Biochemist: The target is a DUF3223 domain-containing protein from Corynebacterium.

Target sequence: MTYHVGGIDFPTKKAATEHARSVLYRWPPKLPIHGPDAVFIRDLLTHHPFAEDKIGGGVHTVFIDFGDYGHRHFNVRRVDGTVDNFSIKQCVGALIESEGVA

Starting antibody Fv, numbered sequentially along each chain: VH: QVQLQQPGAELVKPGASVKLSCKASGYTSTSYFMHWVKQRPGRGLEWIGRIFTRKGKAAYNEKFKSKATLTVDKPSSTAYMALSSLTSADSAVYYCARQSVLGVPAMDYWGQGTTLTVSS VL: QAVVTQESALTTSPGETVTLTCRSSTGIGKNREAANWVQEKPDHLFTGLIGGTSNRMPGVPARFSGSLIGDKAALTITGGQTEDEAIYFCALIKPKGIVFGGGTKLTVL

Modelled complex:
């Protein structure tokens, strides 16, 4: 049993969290994330409890910015140019195990 | 290949309700919006609403909030639109159309449409 | 409420290049709204052509292209074919829903 996010299978939620944190620190803040990392973060976002509100009419880009205390967090820029942030913990916490589909 | 399968026709009486279906096949992700669109003869297209198939949360055009209810059955990969208190103004072709949320927002696949006839 | 405006009708000939336009009262490129082009052929056959303003959907012939021209979305048919005679709808995907244009009837003589 695994957790499938953005084309990657994780044996545990902890492994998925660790991967998300590696992306969080791999990319420069304020610039769009590209490539396989963007695919992963976009799919991770779809698991958020409020994914519909975060996505709005569609995702333009995902990127990293700083919170109130200087901590890195993921952000989504929607197709209308508005932005919002989202939590790794809330996304990973909502993951459901794959049903054994190879 | 992605396919959206809709029944071709429904005939119902005024005042009744109907539940229109849209069965999706040919993909493995539940991360998309399913949109519902109304078309009457000689008229344009009207957006009714959308449902996020992973969470089942719907959003509606204000015009249709009291008319339409959108649901999804994830095990069968089927989206539904229930229309209530039917009148002749509800006679139309109704389409489902998919929008991906993982990439560029695109309405990539359309159902063949269901022709709803509301008649005595 | 945004209003999406398209030419009501256009005429072209086989082999000619024709451009259909789609304007929003609230702007297209300035708001990063995703313009979609959808083809309607007889008997309610709808085919998605272009999404995200410029991305051709799988299986769509290369003669169809999407772009932004100023404040308009554009669908260009390069070397039009007789089977391209259809109604073409612009759809703008917005956070609160989709706004459709009135459609352009393209006649290919």
């Amino acid at each position: 049993m695994t957790y499938h996010v953005g084309g990657i299978d994780f044996p545990t939620k902890k492994a998925a969290t660790e991967h998300a944190r590696s992306v969080l620190y791999r990319w420069p803040p304020k610039l769009p994330i590209h490539g396989p990392d963007a695919v992963f973060i976009r799919d991770l976002l779809t698991h958020h409890p409020f994914a519909e509100d975060k996505i709005g009419g569609g995702v333009h880009t995902v990127f990293i910015d700083f919170g109130d205390y200087g901590h890195r967090h993921f952000n989504v820029r929607r197709v209308d140019g508005t932005v919002d942030n989202f939590s790794i913990k809330q996304c990973v916490g909502a993951l459901i195990e794959s049903e054994g589909v190879a | 290949q992605v396919q959206l399968q809709q029944p071709g026709a429904e005939l119902v009486k005024p005042g009744a309700s109907v539940k229109l279906s849209c069965k999706a096949s040919g993909y493995t992700s539940t991360s998309y919006f399913m949109h519902w669109v109304k078309q009457r003869p000689g008229r344009g297209l009207e957006w009714i609403g959308r449902i996020f198939t992973r969470k089942g949360k719907a959003a509606y055009n204000e015009k249709f909030k009291s008319k339409a209810t959108l649901t999804v059955d994830k095990p069968s990969s089927t989206a539904y639109m229930a229309l209530s208190s039917l009148t002749s103004a509800d006679s139309a072709v109704y389409y489902c159309a998919r929008q991906s949320v993982l990439g560029v927002p695109a309405m990539d696949y359309w159902g063949q449409g269901t022709t709803l006839t509301v008649s005595s | 409420q945004a209003v999406v405006t398209q030419e009501s009708a256009l005429t072209t000939s086989p082999g000619e290049t024709v451009t259909l336009t789609c304007r929003s009262s609230t702007g297209i490129g300035k708001n990063r709204e995703a313009a979609n082009w959808v083809q309607e052929k007889p008997d309610h056959l709808f085919t998605g052509l272009i999404g995200g303003t410029s991305n051709r959907m799988p299986g769509v012939p290369a003669r169809f292209s999407g772009s932004l021209i100023g404040d308009k979305a554009a669908l260009t048919i390069t070397g039009g074919q007789t089977e391209d005679e259809a109604i073409y709808f612009c759809a703008l995907i917005k956070p609160k829903g989709i706004v459709f244009g009135g459609g352009t009837k393209l006649t290919v003589l």

Structural biologist: Every structure and every verdict on binding here is computed, not measured.

Biochemist: The first candidate carries H:F52→N, in the heavy chain. What happens?

Structural biologist: The modelled interface deteriorates sharply. In CDR-H2, H:F52 rests against the target's helical residues T46, A51 and E52 (target residues take no chain prefix). The asparagine variant cannot be placed reliably, but a small polar amide probably fails to cover the surface that the ring does. The starting design remains the current lead.

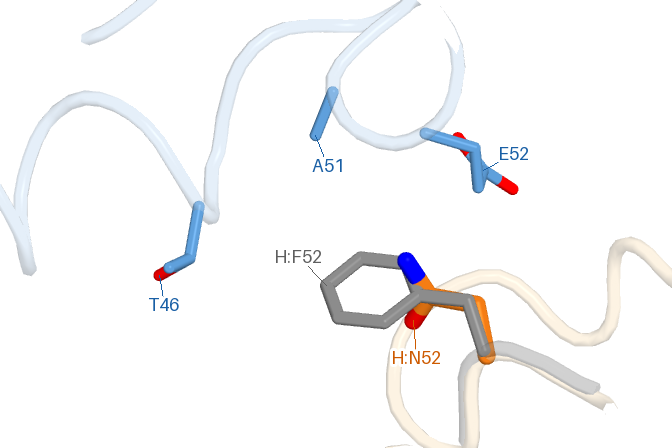
H:F52→N laid onto the earlier pose, with the old side chain gray, the new one orange and target T46, A51 and E52 blue. Only one of the repeated predictions is pictured each time, with dashes for its possible hydrogen bonds; the discussion ignores those that don't recur across predictions.

Biochemist: What about H:R54→Q, in the same loop?

Structural biologist: That is a predicted loss. The arginine lies against target H47 and hydrogen-bonds to it. Glutamine is shorter and uncharged, and either difference could matter, though its pose is too uncertain to show which contacts survive.

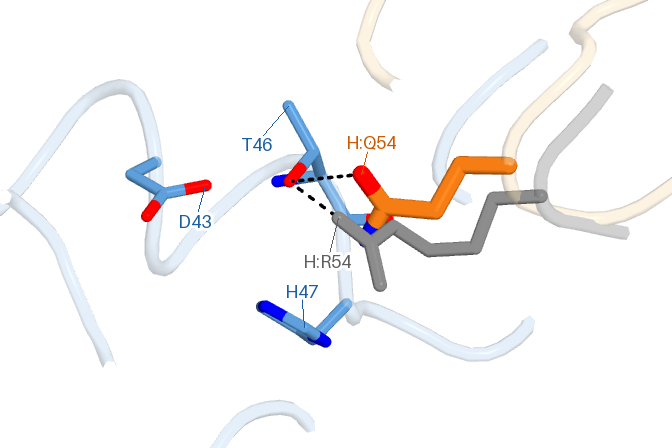
H:R54→Q beside target D43, T46 and H47.

Biochemist: And L:P95→I, in the light chain?

Structural biologist: The prediction is essentially unchanged, so proline stays. This CDR-L3 residue touches target D80, and isoleucine reaches R78 as well. Either nonpolar side chain seems acceptable, with no evident reward for the extra reach.

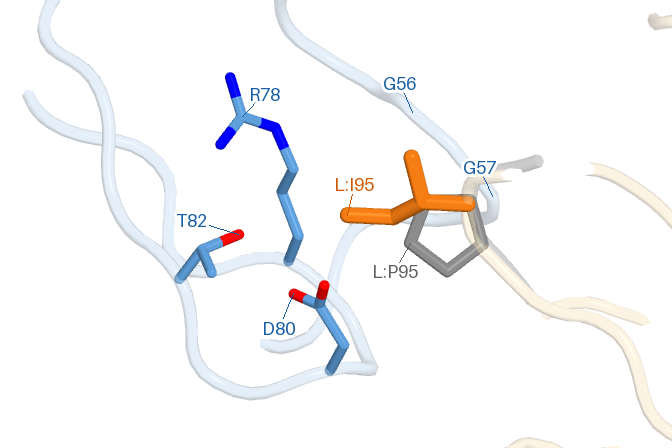
L:P95→I among target G56, G57, R78, D80 and T82.

Biochemist: How does H:F52→Y fare?

Structural biologist: It comes out level with the current lead and is not kept. Tyrosine still covers A51 and E52, and it hydrogen-bonds to the T46 backbone. Elsewhere, H:K57 gains a salt bridge to E52 while L:E33 loses its backbone hydrogen bond to V79. Set beside asparagine, this suggests that the aromatic ring is what matters.

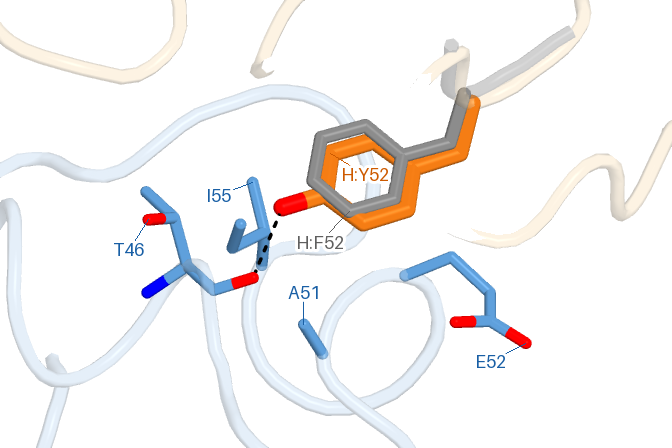
H:F52→Y with target T46, A51, E52 and I55.

Biochemist: What does H:P105→F do in CDR-H3?

Structural biologist: The modelled interface deteriorates. Proline sits against G58 and V79 in the target's loops. There is no trustworthy pose for phenylalanine, so I can only infer that it is too bulky, or that CDR-H3 needs proline's constraint on the backbone.

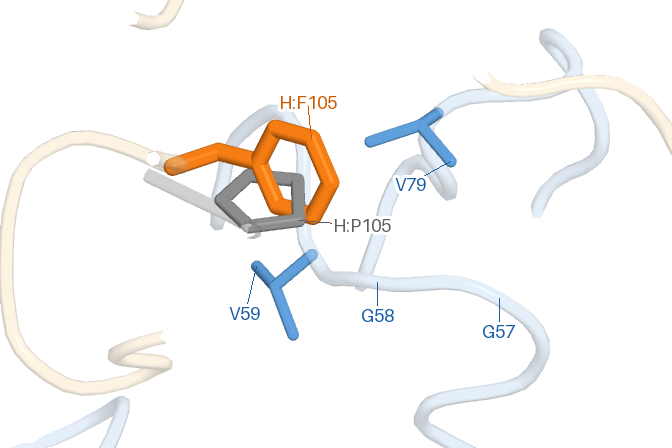
H:P105→F near target G57, G58, V59 and V79.

Biochemist: And H:Q99→W?

Structural biologist: It also brings a predicted loss. The glutamine hydrogen-bonds to the backbone of target G57. Glycine leaves its backbone accessible to a slender polar side chain, and a broad indole may be unable to make the same approach. The variant's placement is uncertain, however.

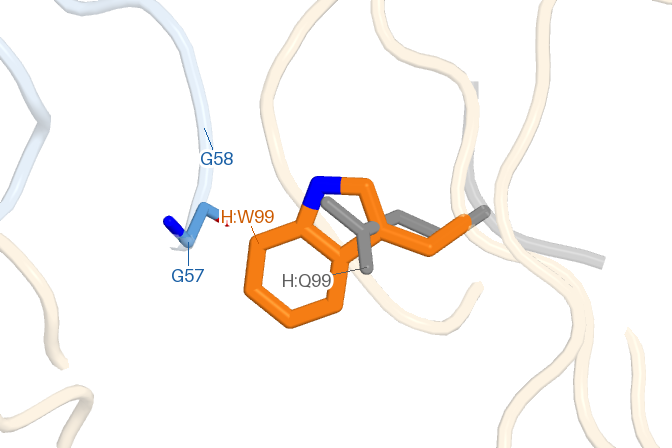
H:Q99→W next to target G57 and G58.

Biochemist: What comes of H:P105→W?

Structural biologist: The modelled interface worsens, again without a dependable pose. Both aromatic replacements fall short of proline, which supports the idea that the space against G58 and V79 suits a compact, rigid residue.

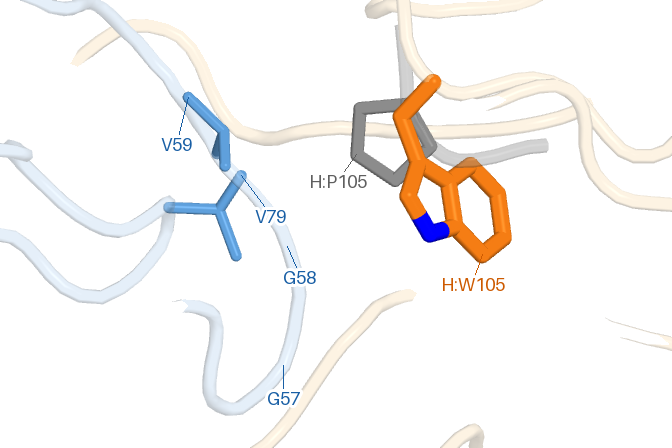
H:P105→W near target G57, G58, V59 and V79.

Biochemist: How about H:L102→D?

Structural biologist: The predicted loss is large. Leucine leans on D43 in a target helix, so aspartate would trade a nonpolar surface for a negative charge beside another carboxylate. Repulsion and the cost of burying charge are plausible causes, although no reliable pose confirms them.

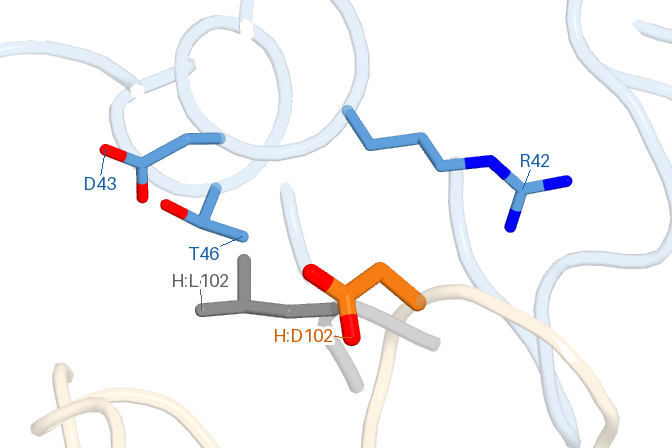
H:L102→D with target R42, D43 and T46.

Biochemist: What happens with L:E33→F, in CDR-L1?

Structural biologist: The modelled interface improves greatly, and this candidate becomes the current lead. Glutamate contributed a backbone-to-backbone hydrogen bond with V79, whereas phenylalanine lays its side chain against target H60. Contacts also appear between H:F52 and I55, H:R54 and T46, and L:N31 and D80, while H:K55 lets go of the H47 backbone and L:I93 leaves G57. A ring is a natural partner for histidine, and removing an acid near D80 may help, but the benefit could also lie in the wider resettling.

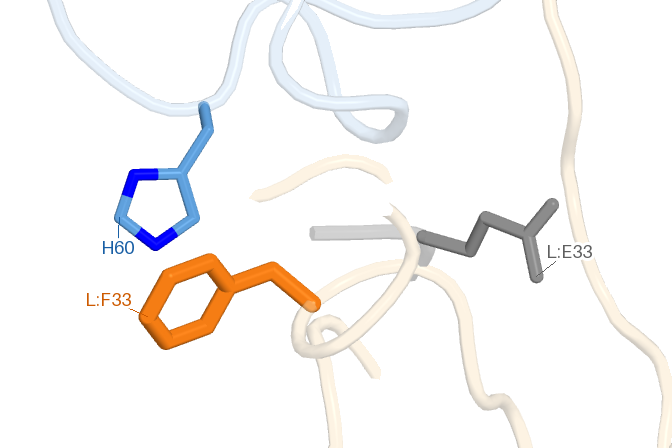
L:E33→F at target H60, with the old binder laid onto the new pose.

Biochemist: On that background, what does H:R54→Q do?

Structural biologist: It gives a predicted loss here too. Arginine now forms a salt bridge with D43, besides touching and hydrogen-bonding to T46 and H47. Glutamine preserves the hydrogen bonds but gives up the salt bridge and the close fit against H47, and H:F52 slips off I55. Hydrogen bonding alone apparently cannot replace arginine's charge and length.

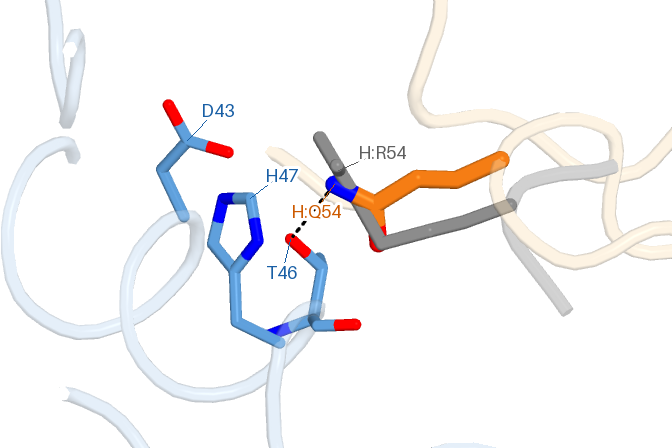
H:R54→Q beside target D43, T46 and H47.

Biochemist: And H:R54→M?

Structural biologist: The modelled interface deteriorates. Methionine lies along T46 and H47 but makes none of arginine's polar interactions. New hydrogen bonds to the H48 and V79 backbones come with losses elsewhere, including the H:K57 salt bridge to D53. Glutamine and methionine each seem to do only part of arginine's job.

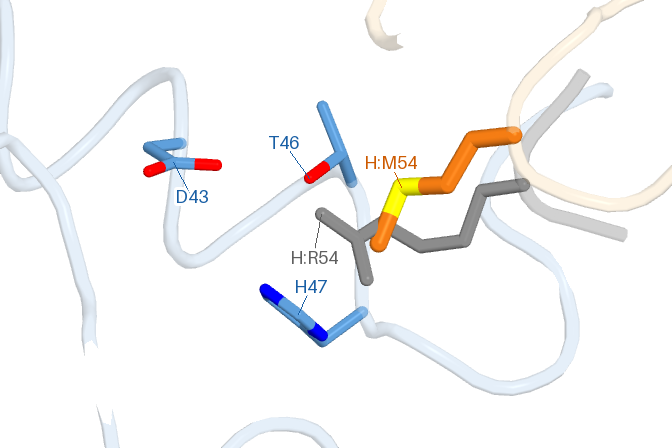
H:R54→M beside target D43, T46 and H47.

Biochemist: What is the result of L:F33→W?

Structural biologist: The prediction holds steady, so phenylalanine stays. Tryptophan keeps the H60 contact, adds a hydrogen bond to it, and spreads over R77, V79 and G81. The backbone bond to V79 returns as well. These richer contacts do not explain the flat outcome; perhaps the smaller ring already supplies most of the benefit.

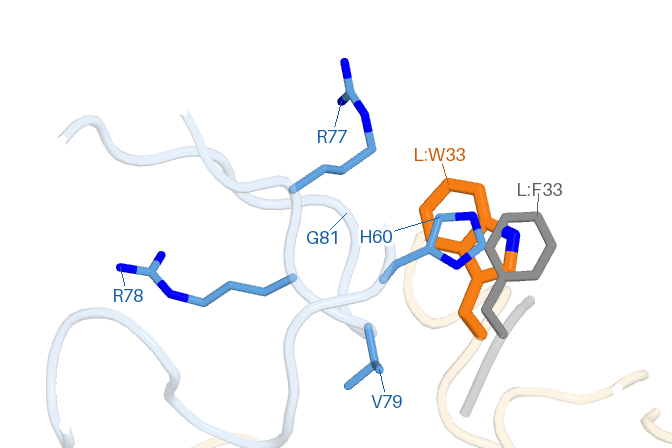
L:F33→W among target H60, R77, R78, V79 and G81.

Biochemist: How does H:L102→Q turn out?

Structural biologist: As a predicted loss. Leucine rests on R42 and D43, while glutamine touches D43 and T46 and hydrogen-bonds to D43. Among other shifts, H:R54 loses its salt bridge to that same aspartate. The amide may compete for D43, and, as the aspartate candidate also suggests, this position seems to prefer a nonpolar side chain.

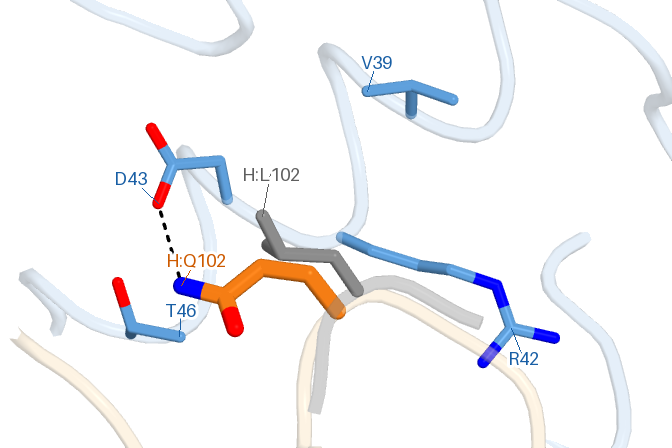
H:L102→Q with target V39, R42, D43 and T46.

Biochemist: What about H:K57→N, in CDR-H2?

Structural biologist: The modelled interface deteriorates. Lysine runs alongside E52 and forms a salt bridge with D53, and asparagine retains only the E52 contact. A long, positive side chain probably suits this acidic stretch better, although the lost contacts of H:F52 with I55 and L:P95 with G56 may contribute.

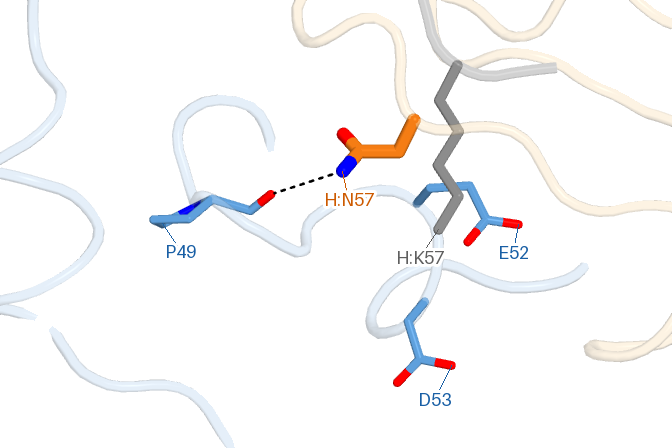
H:K57→N near target P49, E52 and D53.

Biochemist: And H:G103→T, in CDR-H3?

Structural biologist: A predicted gain makes this the current lead. Both residues hydrogen-bond to R42 through their backbone, so the local contact does not explain it. Elsewhere, hydrogen bonds form from H:S31 to D43, H:K55 to the H48 backbone and L:F33 to the V79 backbone, while some contact with T46 and I55 is lost. Threonine is less flexible than glycine and may steady the loop.

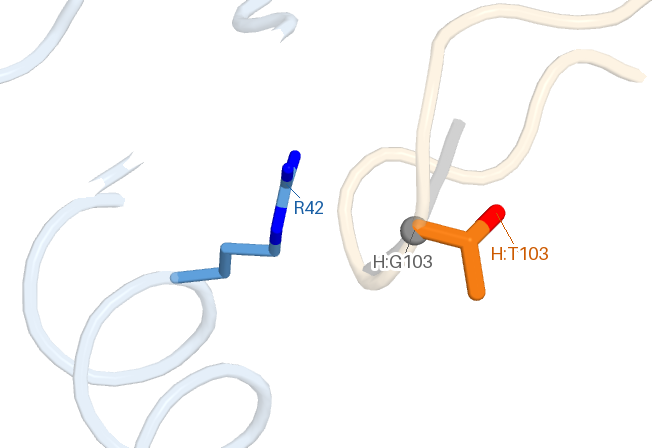
H:G103→T next to target R42.

Biochemist: What does H:V101→I do?

Structural biologist: The modelled interface improves, and the mutation joins the current lead. Valine only grazes R42 and T46. Isoleucine settles against T46 and I55, and its backbone hydrogen-bonds to R42. The extra carbon probably fills a small gap while preserving valine's branched shape.

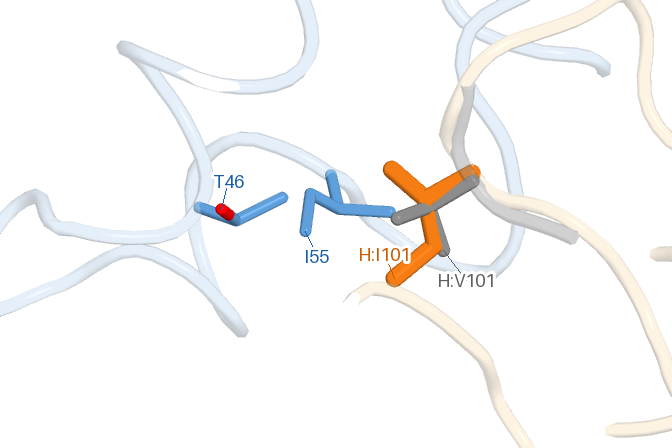
H:V101→I with target T46 and I55.

Biochemist: And next door, H:L102→V?

Structural biologist: That produces a predicted loss, so leucine stays. Valine touches R42 and D43 just as leucine does, but farther along the loop H:V104 and H:P105 both lose contact with target H60. New light-chain contacts with V79 and G57 apparently do not compensate. Being nonpolar seems insufficient here, as a shorter side chain that branches nearer the backbone may shift the loop.

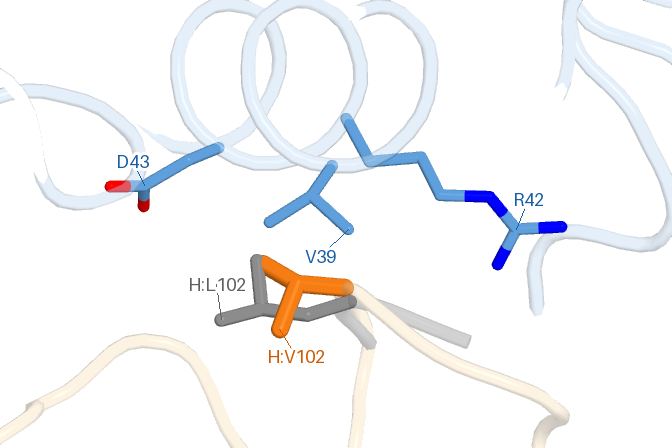
H:L102→V with target V39, R42 and D43.

Biochemist: Which design is best overall?

Structural biologist: The one combining L:E33→F, H:G103→T and H:V101→I, a large predicted gain over the start with a confidently modelled interface.

Its sequence: VH: QVQLQQPGAELVKPGASVKLSCKASGYTSTSYFMHWVKQRPGRGLEWIGRIFTRKGKAAYNEKFKSKATLTVDKPSSTAYMALSSLTSADSAVYYCARQSILTVPAMDYWGQGTTLTVSS VL: QAVVTQESALTTSPGETVTLTCRSSTGIGKNRFAANWVQEKPDHLFTGLIGGTSNRMPGVPARFSGSLIGDKAALTITGGQTEDEAIYFCALIKPKGIVFGGGTKLTVL

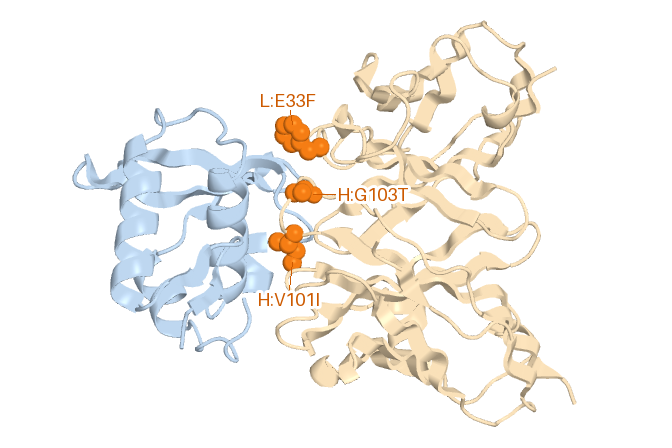
The whole final complex, with the target pale blue, the binder pale orange and the side chains that differ from the start as orange spheres.

Biochemist: So what does this target want from a binder?

Structural biologist: The predictions favor well-fitted nonpolar side chains supported by specific polar contacts. Against the helical surface formed by R42, D43, T46, E52 and I55, they favor an aromatic ring at H:52, isoleucine at H:101 and leucine at H:102. Threonine is preferred to glycine at H:103, possibly for loop shape. Arginine at H:54 combines a salt bridge to D43 with contact along T46 and H47. Lysine is preferred to asparagine at H:57, although its salt bridge to D53 is absent from the final model.

Across G57 to H60 and R77 to D80, they favor glutamine at H:99 for the G57 backbone, proline at H:105 and an aromatic residue at L:33, where phenylalanine is enough. L:95 tolerates either proline or isoleucine.

They disfavor a small polar residue at H:52, neutral replacements at H:54, bulky rings at H:99 or H:105, and polar, shortened or especially acidic side chains at H:102. Added contacts alone do not ensure a predicted gain, so each mutation is best judged by what happens across the whole interface.